A lone tryptophan sits among the helices that form this site on the target, a TetR family transcriptional regulator C-terminal domain-containing protein from Streptomyces. The binder is a nanobody, numbered sequentially along its chain rather than by an antibody scheme.

Target sequence: MDMIGDNLCRPGFRGCGFLNAAAEYPDPTHRVRVRIAEHRRWFHGVLRAVVRDAGHPDPERVARTLVVLRDGAMVGGYLDDPRAIRATLREAAENLLTS

Starting nanobody: QVQLVESGGGLVQAGGSLRLSCAVSGRTSLIISLGWFRQAPGKEREFVATIIRADDSTLYADSVKGRFTISRDTAKNMVFLQMNSLKIEDTALYYCAVEGFLFATPHMTPSTVDYWGQGTQVTVSS

Predicted structure:
């Protein structure tokens, strides 16, 4: 059970299993959707804390932007070149933290 | 780029203790979690412990729970693994690992690790 999230959003493969699974289960109360929501709350919270600790004046907005970029990178890594997408995302995220 | 340098490995008798250290440097601002993995000869790299940067929450492999403690020193960008009550089966090459935001999960795995150290050998003798 603990490894399901890790296997669904792995580097270099078929996008993000959470995003794919959400498309299969439109009911937000379904067990899969609840697990996805828990992961996304954790991820957003961790990002907000990291951005705040880095001293950015608007950590909530930056964290939200990082989630969007990460979601886009998971799709882009599946459809395009995963190495290039990872490099682009890292650069964009670092620039965001310093802007 | 993030650089990880492990130290503190060595030879120790069963029942003994050892403390591993990992110095973390470079672009550390988007590190989400830090952890330790180990690899015995002929086996796959296995998870040992992780600590989440945001709140210092920890997770341990069942095989080390109660015996190993992960901790970090934020001011020095160091992460530690205190290993007590060592057993012969703890013999392995121990790797420091960091997970960036791209693939971050609550349960660090080899596939979610962004950067690995070179490893430090721990050998437990009878």
């Amino acid at each position: 059970m603990d490894m399901i999230g890790d296997n669904l959003c792995r580097p270099g493969f078929r996008g993000c299993g959470f995003l794919n699974a959400a498309a299969e289960y439109p009911d937000p109360t379904h067990r899969v959707r609840v697990r996805i929501a828990e992961h996304r709350r954790w991820f957003h919270g961790v990002l907000r804390a990291v951005v705040r600790d880095a001293g950015h004046p608007d950590p909530e907005r930056v964290a939200r932007t990082l989630v969007v970029l990460r979601d886009g990178a998971m799709v882009g890594g599946y459809l395009d070149d995963p190495r290039a997408i990872r490099a682009t995302l890292r650069e964009a995220a670092e620039n965001l933290l310093t802007s | 780029q993030v650089q990880l340098v492990e130290s503190g490995g060595g030879l120790v008798q069963a029942g003994g203790s050892l403390r591993l250290s990992c110095a973390v440097s470079g672009r550390t601002s988007l590190i989400i979690s830090l952890g330790w993995f180990r690899q015995a000869p002929g086996k796959e790299r296995e998870f040992v412990a992780t600590i989440i940067r945001a709140d210092d929450s920890t997770l341990y492999a069942d095989s080390v729970k109660g015996r190993f403690t992960i901790s970090r020193d934020t001011a020095k960008n160091m992460v530690f693994l205190q290993m007590n009550s060592l057993k012969i089966e703890d013999t392995a090459l121990y790797y420091c690992a960091v997970e960036g935001f791209l693939f971050a999960t609550p349960h660090m795995t080899p596939s979610t690790v962004d950067y690995w150290g070179q490893g430090t050998q721990v050998t437990v003798s009878s």

Every structure and every effect on binding here is predicted, not measured.

At the start, the binder's CDR3 loop sets F101 against target L47, L66, R70, L89 and A93, and A104 against target F43 and that tryptophan, W42. CDR1 and CDR2 add mostly nonpolar contacts. Each variant is made from and compared with the current lead, initially this starting nanobody. All changes are in the binder.

## Variant 1: Positions 29, 52 and 103

What happens with S to L at position 29, I to L at position 52 and F to E at position 103?

Result: The set is predicted to be tolerated, and the current lead stays. Binder E103 gives up the ring's packing on target R10 and M74 but forms a salt bridge with R86, which may compensate. Binder residue 52 shifts from target W42 to V46, while residue 29 remains peripheral.

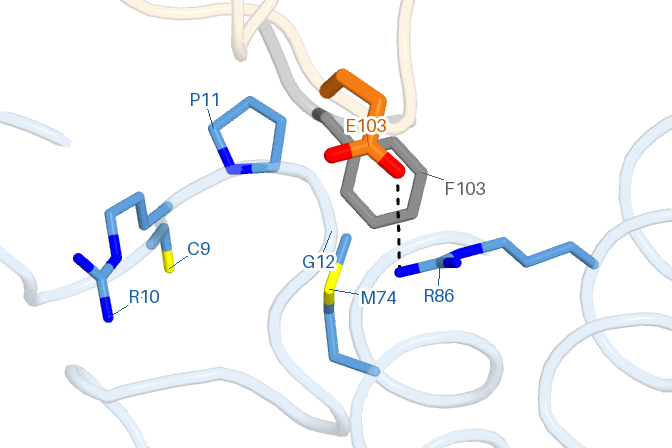
F to E at position 103, with the old side chain gray, the new one orange, and target residues including P11, M74 and R86 blue. In every panel, a dashed line is a polar contact in that particular model; the discussion ignores those that don't recur across predictions.

## Variant 2: Position 101

How does a larger ring fare, with F to W at position 101?

Result: The variant is predicted to bind more tightly and becomes the current lead. Tryptophan keeps target L47, L66, R70 and A93, though not L89, and binder I32 gains target V50. The broader ring probably fills this largely hydrophobic pocket better, outweighing a few contacts lost elsewhere.

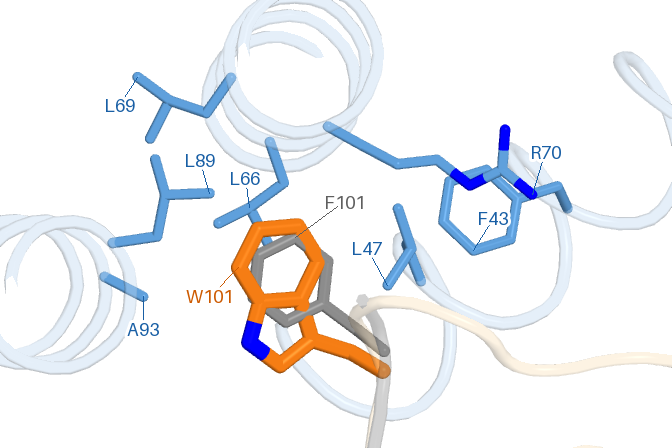
F to W at position 101, among target L47, L66, R70 and A93.

## Variant 3: Positions 29 and 101

What follows from S to L at position 29 with W to L at position 101?

Result: The pair is computed to be unfavorable. Binder L101 meets target F43, L47 and L89 but no longer reaches L66, R70 or A93. Since binder L29 only grazes the target and appeared in a tolerated variant, an underfilled pocket is the likelier cause.

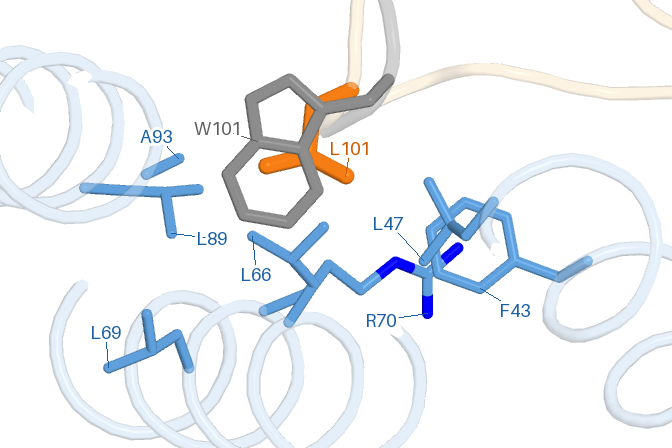
W to L at position 101, with target F43, L47, L66 and L89.

## Variant 4: Positions 102 and 103

Do L to I at position 102 and F to Y at position 103 make a difference?

Result: Together they are predicted to be tolerated, but are not carried forward. Binder I102 loses packing on target R70 and R86 while keeping its backbone hydrogen bond to R70. Binder Y103 adds target C9, R10 and R86, so gains and losses may cancel.

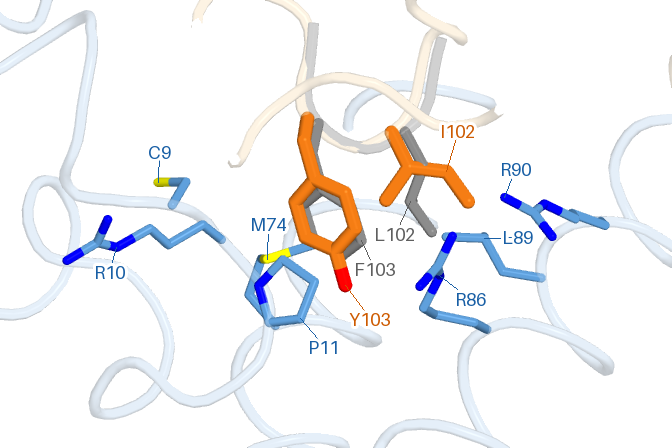
L to I at position 102 and F to Y at position 103, near target P11, R86 and L89.

## Variant 5: Position 32

What does shortening a CDR1 side chain do, with I to A at position 32?

Result: The change is predicted to be damaging. Isoleucine rests against target V46 and V50, which alanine scarcely reaches, and binder R53 also loses its packing on V50. These valines seem to need a sizeable nonpolar partner.

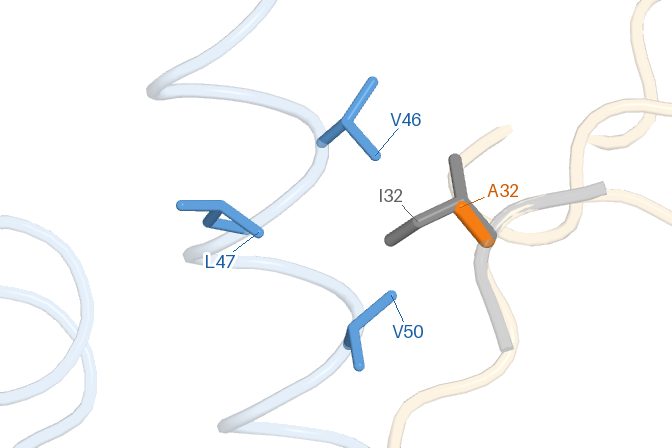
I to A at position 32, beside target V46, L47 and V50.

## Variant 6: Positions 27, 32 and 53

What if I to A at position 32 comes with R to V at position 27 and R to Y at position 53?

Result: This variant is predicted to bind much more weakly. Binder residues 32, 53 and 54 all lose packing on the target's V46 and V50 patch, and binder V27 finds no stable partner. The added changes appear to deepen the alanine's cost, though their shares cannot be separated.

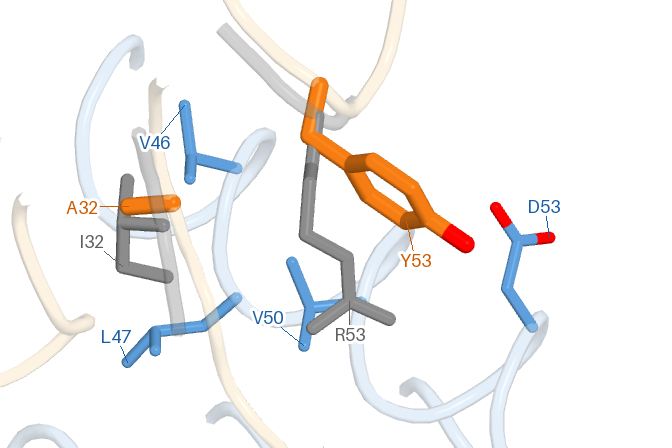
I to A at position 32 and R to Y at position 53, with target V46, V50 and D53.

## Variant 7: Position 104

Does one methyl group matter, as in A to G at position 104?

Result: Its removal is computed to be unfavorable. Alanine sits against target W42, whereas glycine only skims that ring and its neighbors. Lost packing may explain the cost, as may the flexibility glycine brings to a loop.

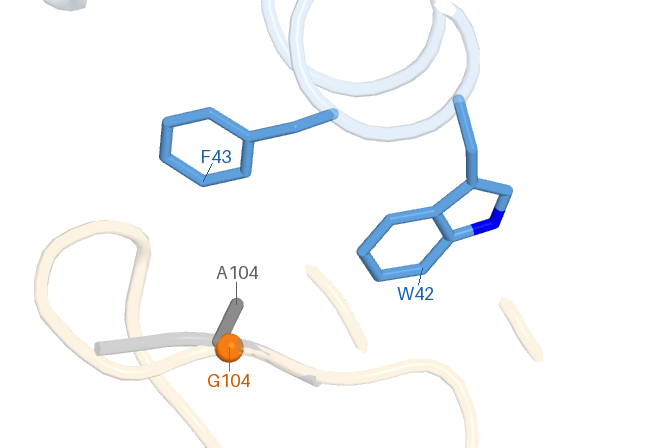
A to G at position 104, next to target W42 and F43.

## Variant 8: Positions 29, 101 and 111

How do S to L at position 29, W to L at position 101 and S to G at position 111 combine?

Result: They are predicted to be severely damaging. Binder L101 again falls short of target L66, R70 and A93, and glycine removes the hydrogen bond from binder S111 to target R10. That extra loss may be why the drop exceeds variant 3's.

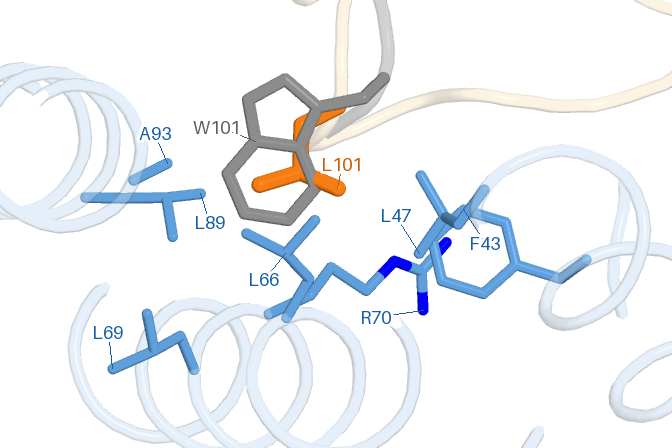
W to L at position 101, amid target L47, L66, R70 and A93.

## Variant 9: Positions 31, 101 and 103

What comes of I to L at position 31, W to F at position 101 and F to L at position 103?

Result: The nanobody is predicted to bind more weakly. Binder L103 loses packing on target P11 and M74, while residue 31 stays marginal. Binder F101 still contacts the pocket widely, but variant 2 suggests that giving up tryptophan contributes to the decline.

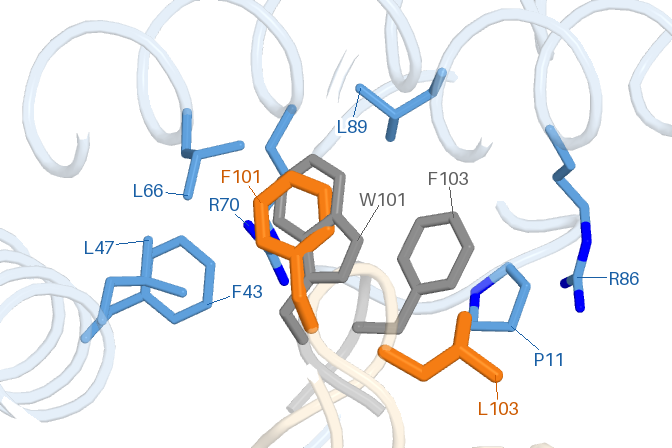
W to F at position 101 and F to L at position 103, with target P11, L47, R70 and R86.

## Variant 10: Position 109

What is the effect of T to I at position 109?

Result: It is computed to be neutral, leaving the current lead in place. Either side chain merely brushes target R10, so this position probably contributes little. Binder L102 loses its backbone hydrogen bond to target R70 without evident cost.

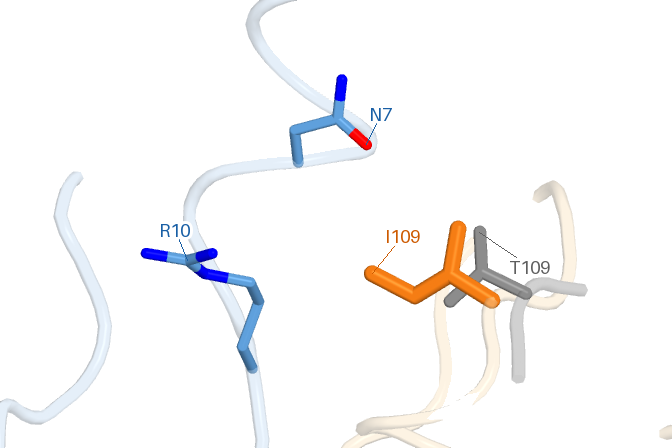
T to I at position 109, near target N7 and R10.

## Variant 11: Positions 29 and 103

How does the binder respond to S to R at position 29 and F to L at position 103?

Result: The pair is predicted to be advantageous, and both changes enter the current lead. Where serine hardly reached the target, binder R29 lies along target A54 and L97 and forms a salt bridge with E94. Arginine's long stem and charged tip suit such a mixed surface. Binder L103 loses packing, so arginine is the likelier source of the gain, though it is not tested alone.

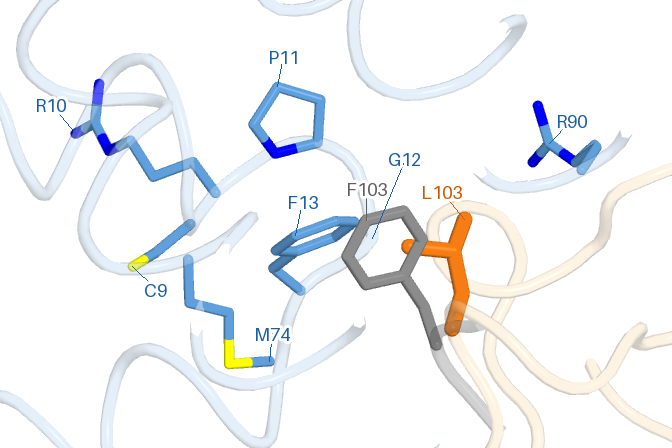
F to L at position 103, beside target P11, M74 and R90.

## Variant 12: Position 30

Does the site distinguish isomers, given L to I at position 30?

Result: The change is computed to be strongly unfavorable. Residue 30 trades target A93 for L66, while binder R27, R29 and I32 lose packing on target E94, A54 and V50, respectively. Isoleucine branches closer to the backbone, which may unsettle CDR1 as a whole.

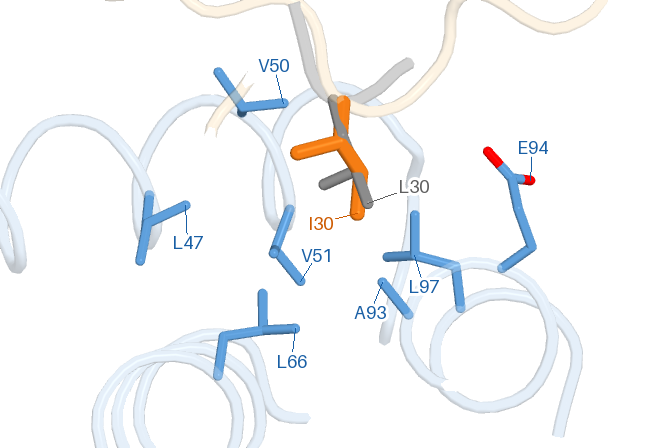
L to I at position 30, among target L66, A93 and L97.

## Variant 13: Positions 29, 101 and 111

What about R to F at position 29, W to L at position 101 and S to D at position 111?

Result: The combination is predicted to be highly damaging. No reliable bound arrangement emerges, so contacts cannot explain it. Leucine at position 101 is a plausible contributor, given variants 3 and 8.

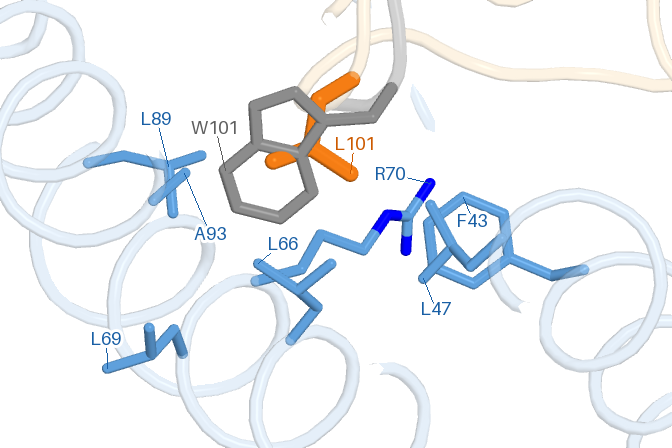
W to L at position 101, with target F43, L47, L66 and R70.

## Variant 14: Positions 99, 105 and 106

Where do E to Q at position 99, T to V at position 105 and P to R at position 106 take the design?

Result: The trio is computed to be favorable and gives the new current lead. Binder R106 keeps proline's packing on target W42 and adds a salt bridge to D2, while binder V105 settles against target D6. A positive charge plausibly suits this acidic stretch. Binder Q99 has no lasting contact but removes a negative charge, and no single change can be credited.

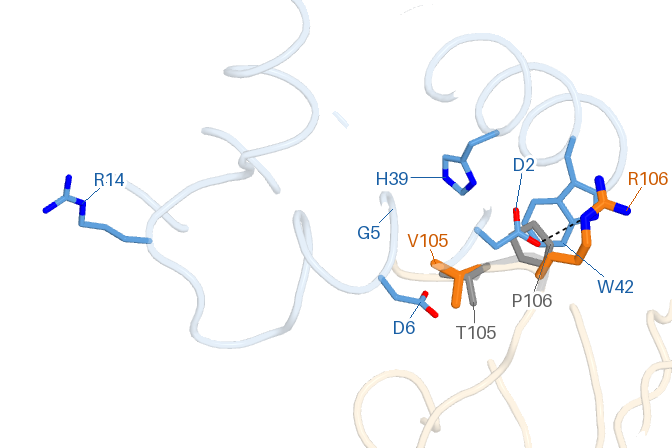
T to V at position 105 and P to R at position 106, near target D2, D6 and W42.

## Variant 15: Positions 29, 111 and 112

What results from R to V at position 29, S to D at position 111 and T to Y at position 112?

Result: The variant is predicted to bind more weakly. Valine retains target A54 and L97 but cannot pair with E94, and binder R27 loses its salt bridge to target E91. New contacts from binder D111 and Y112 around target P11 apparently do not make up the difference.

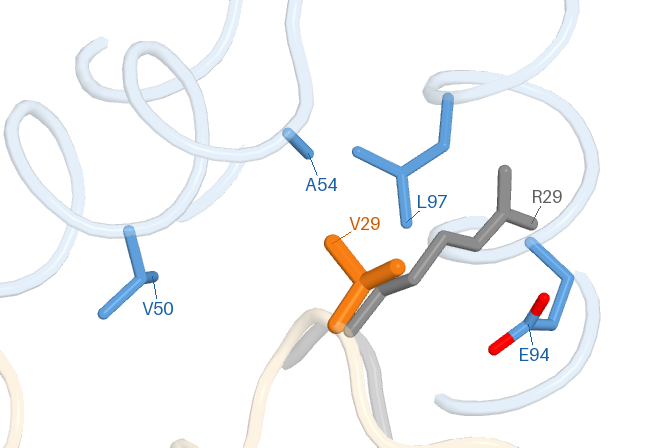
R to V at position 29, beside target A54, E94 and L97.

## Variant 16: Position 104

How does a polar side chain fare, with A to N at position 104?

Result: It is computed to be very unfavorable. Asparagine gains hydrogen bonds to target H39 and R70, yet both it and binder I32 lose packing on target W42. Crowding, or the cost of stripping water from an amide, may outweigh the new bonds.

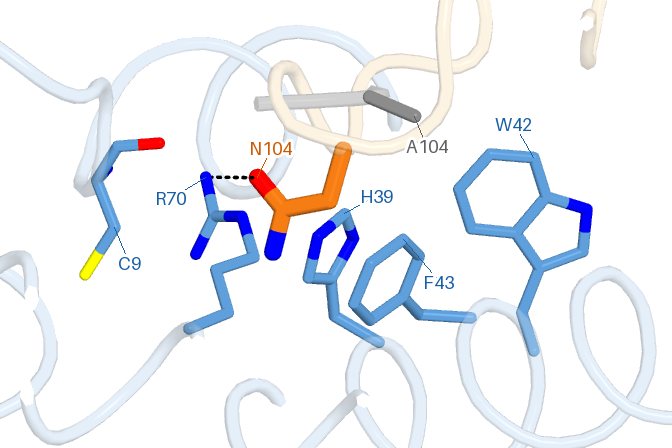
A to N at position 104, among target H39, W42, F43 and R70.

## Variant 17: Position 30

With CDR3 now altered, what does L to I at position 30 do?

Result: It is again predicted to be damaging, though less sharply. Residue 30 loses target A93, and binder R29 loses both its packing on target A54 and its salt bridge with E94. Leucine's shape seems to help position its neighbors.

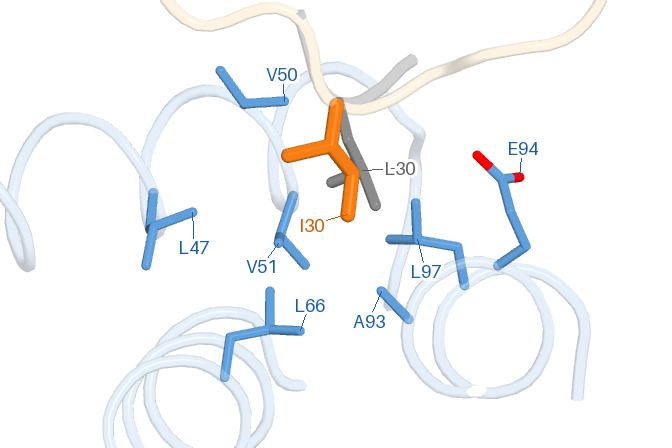
L to I at position 30, with target A93, E94 and L97.

## Variant 18: Position 52

What does trimming CDR2 do, with I to V at position 52?

Result: The change is predicted to be tolerated, and the current lead keeps isoleucine. By now that side chain only grazes target W42 and V46, so there is probably little to lose.

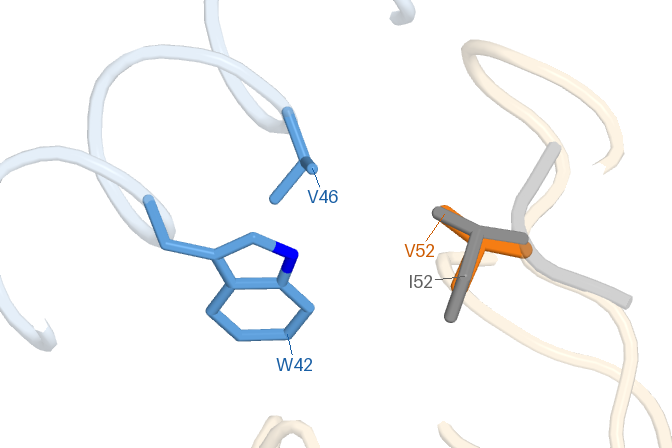
I to V at position 52, near target W42 and V46.

## Variant 19: Positions 29 and 31

How do R to L at position 29 and I to L at position 31 perform?

Result: The pair is computed to be unfavorable. Binder L29 keeps target L97 but loses A54 and the salt bridge with E94, while binder L30 and I32 also shed contacts. Residue 31 stays at the margin, making the missing arginine the likelier cause.

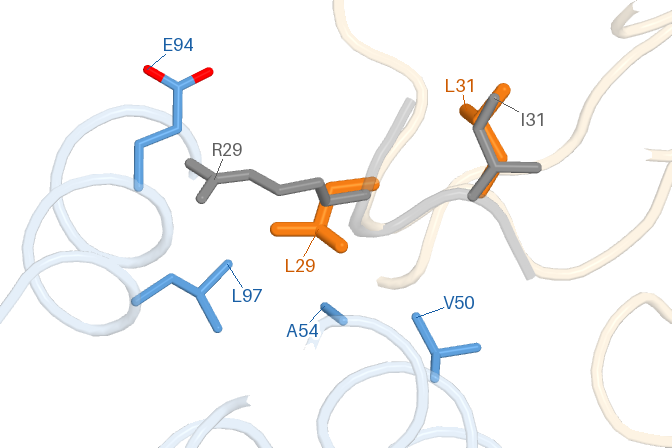
R to L at position 29 and I to L at position 31, with target V50, A54, E94 and L97.

## The final design

The best design is variant 14. It carries S to R at position 29, E to Q at position 99, F to W at position 101, F to L at position 103, T to V at position 105 and P to R at position 106. It is predicted to bind much more tightly than the start, with moderate confidence in the modelled interface.

Final nanobody: QVQLVESGGGLVQAGGSLRLSCAVSGRTRLIISLGWFRQAPGKEREFVATIIRADDSTLYADSVKGRFTISRDTAKNMVFLQMNSLKIEDTALYYCAVQGWLLAVRHMTPSTVDYWGQGTQVTVSS

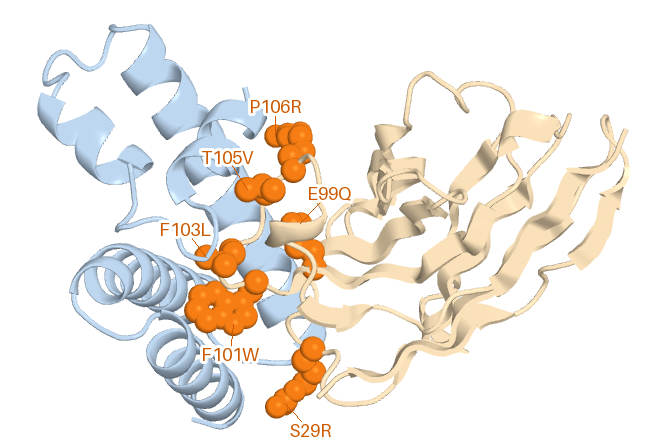
The final complex, with the target pale blue, the binder pale orange and side chains that differ from the start as orange spheres.

## What this target wants

The predictions favor a closely fitted nonpolar core. On the binder, that means tryptophan at position 101 for the pocket of target L47, L66, R70 and A93, and alanine at position 104 against target W42 and F43. In CDR1, they favor leucine at position 30 on target A93 and L97, and isoleucine at position 32 over target V46 and V50.

Around this core, the favored designs place arginines at binder positions 29 and 106, where they both pack and pair with target E94 and D2, although each arrived alongside other changes. Binder positions 52, 103 and 109 appear more forgiving.

The predictions argue against shrinking binder residues 32 or 101, putting isoleucine at position 30, placing glycine or asparagine at position 104, or replacing R29 with a nonpolar residue. Extra contacts appear to help only when the fit of the core is preserved.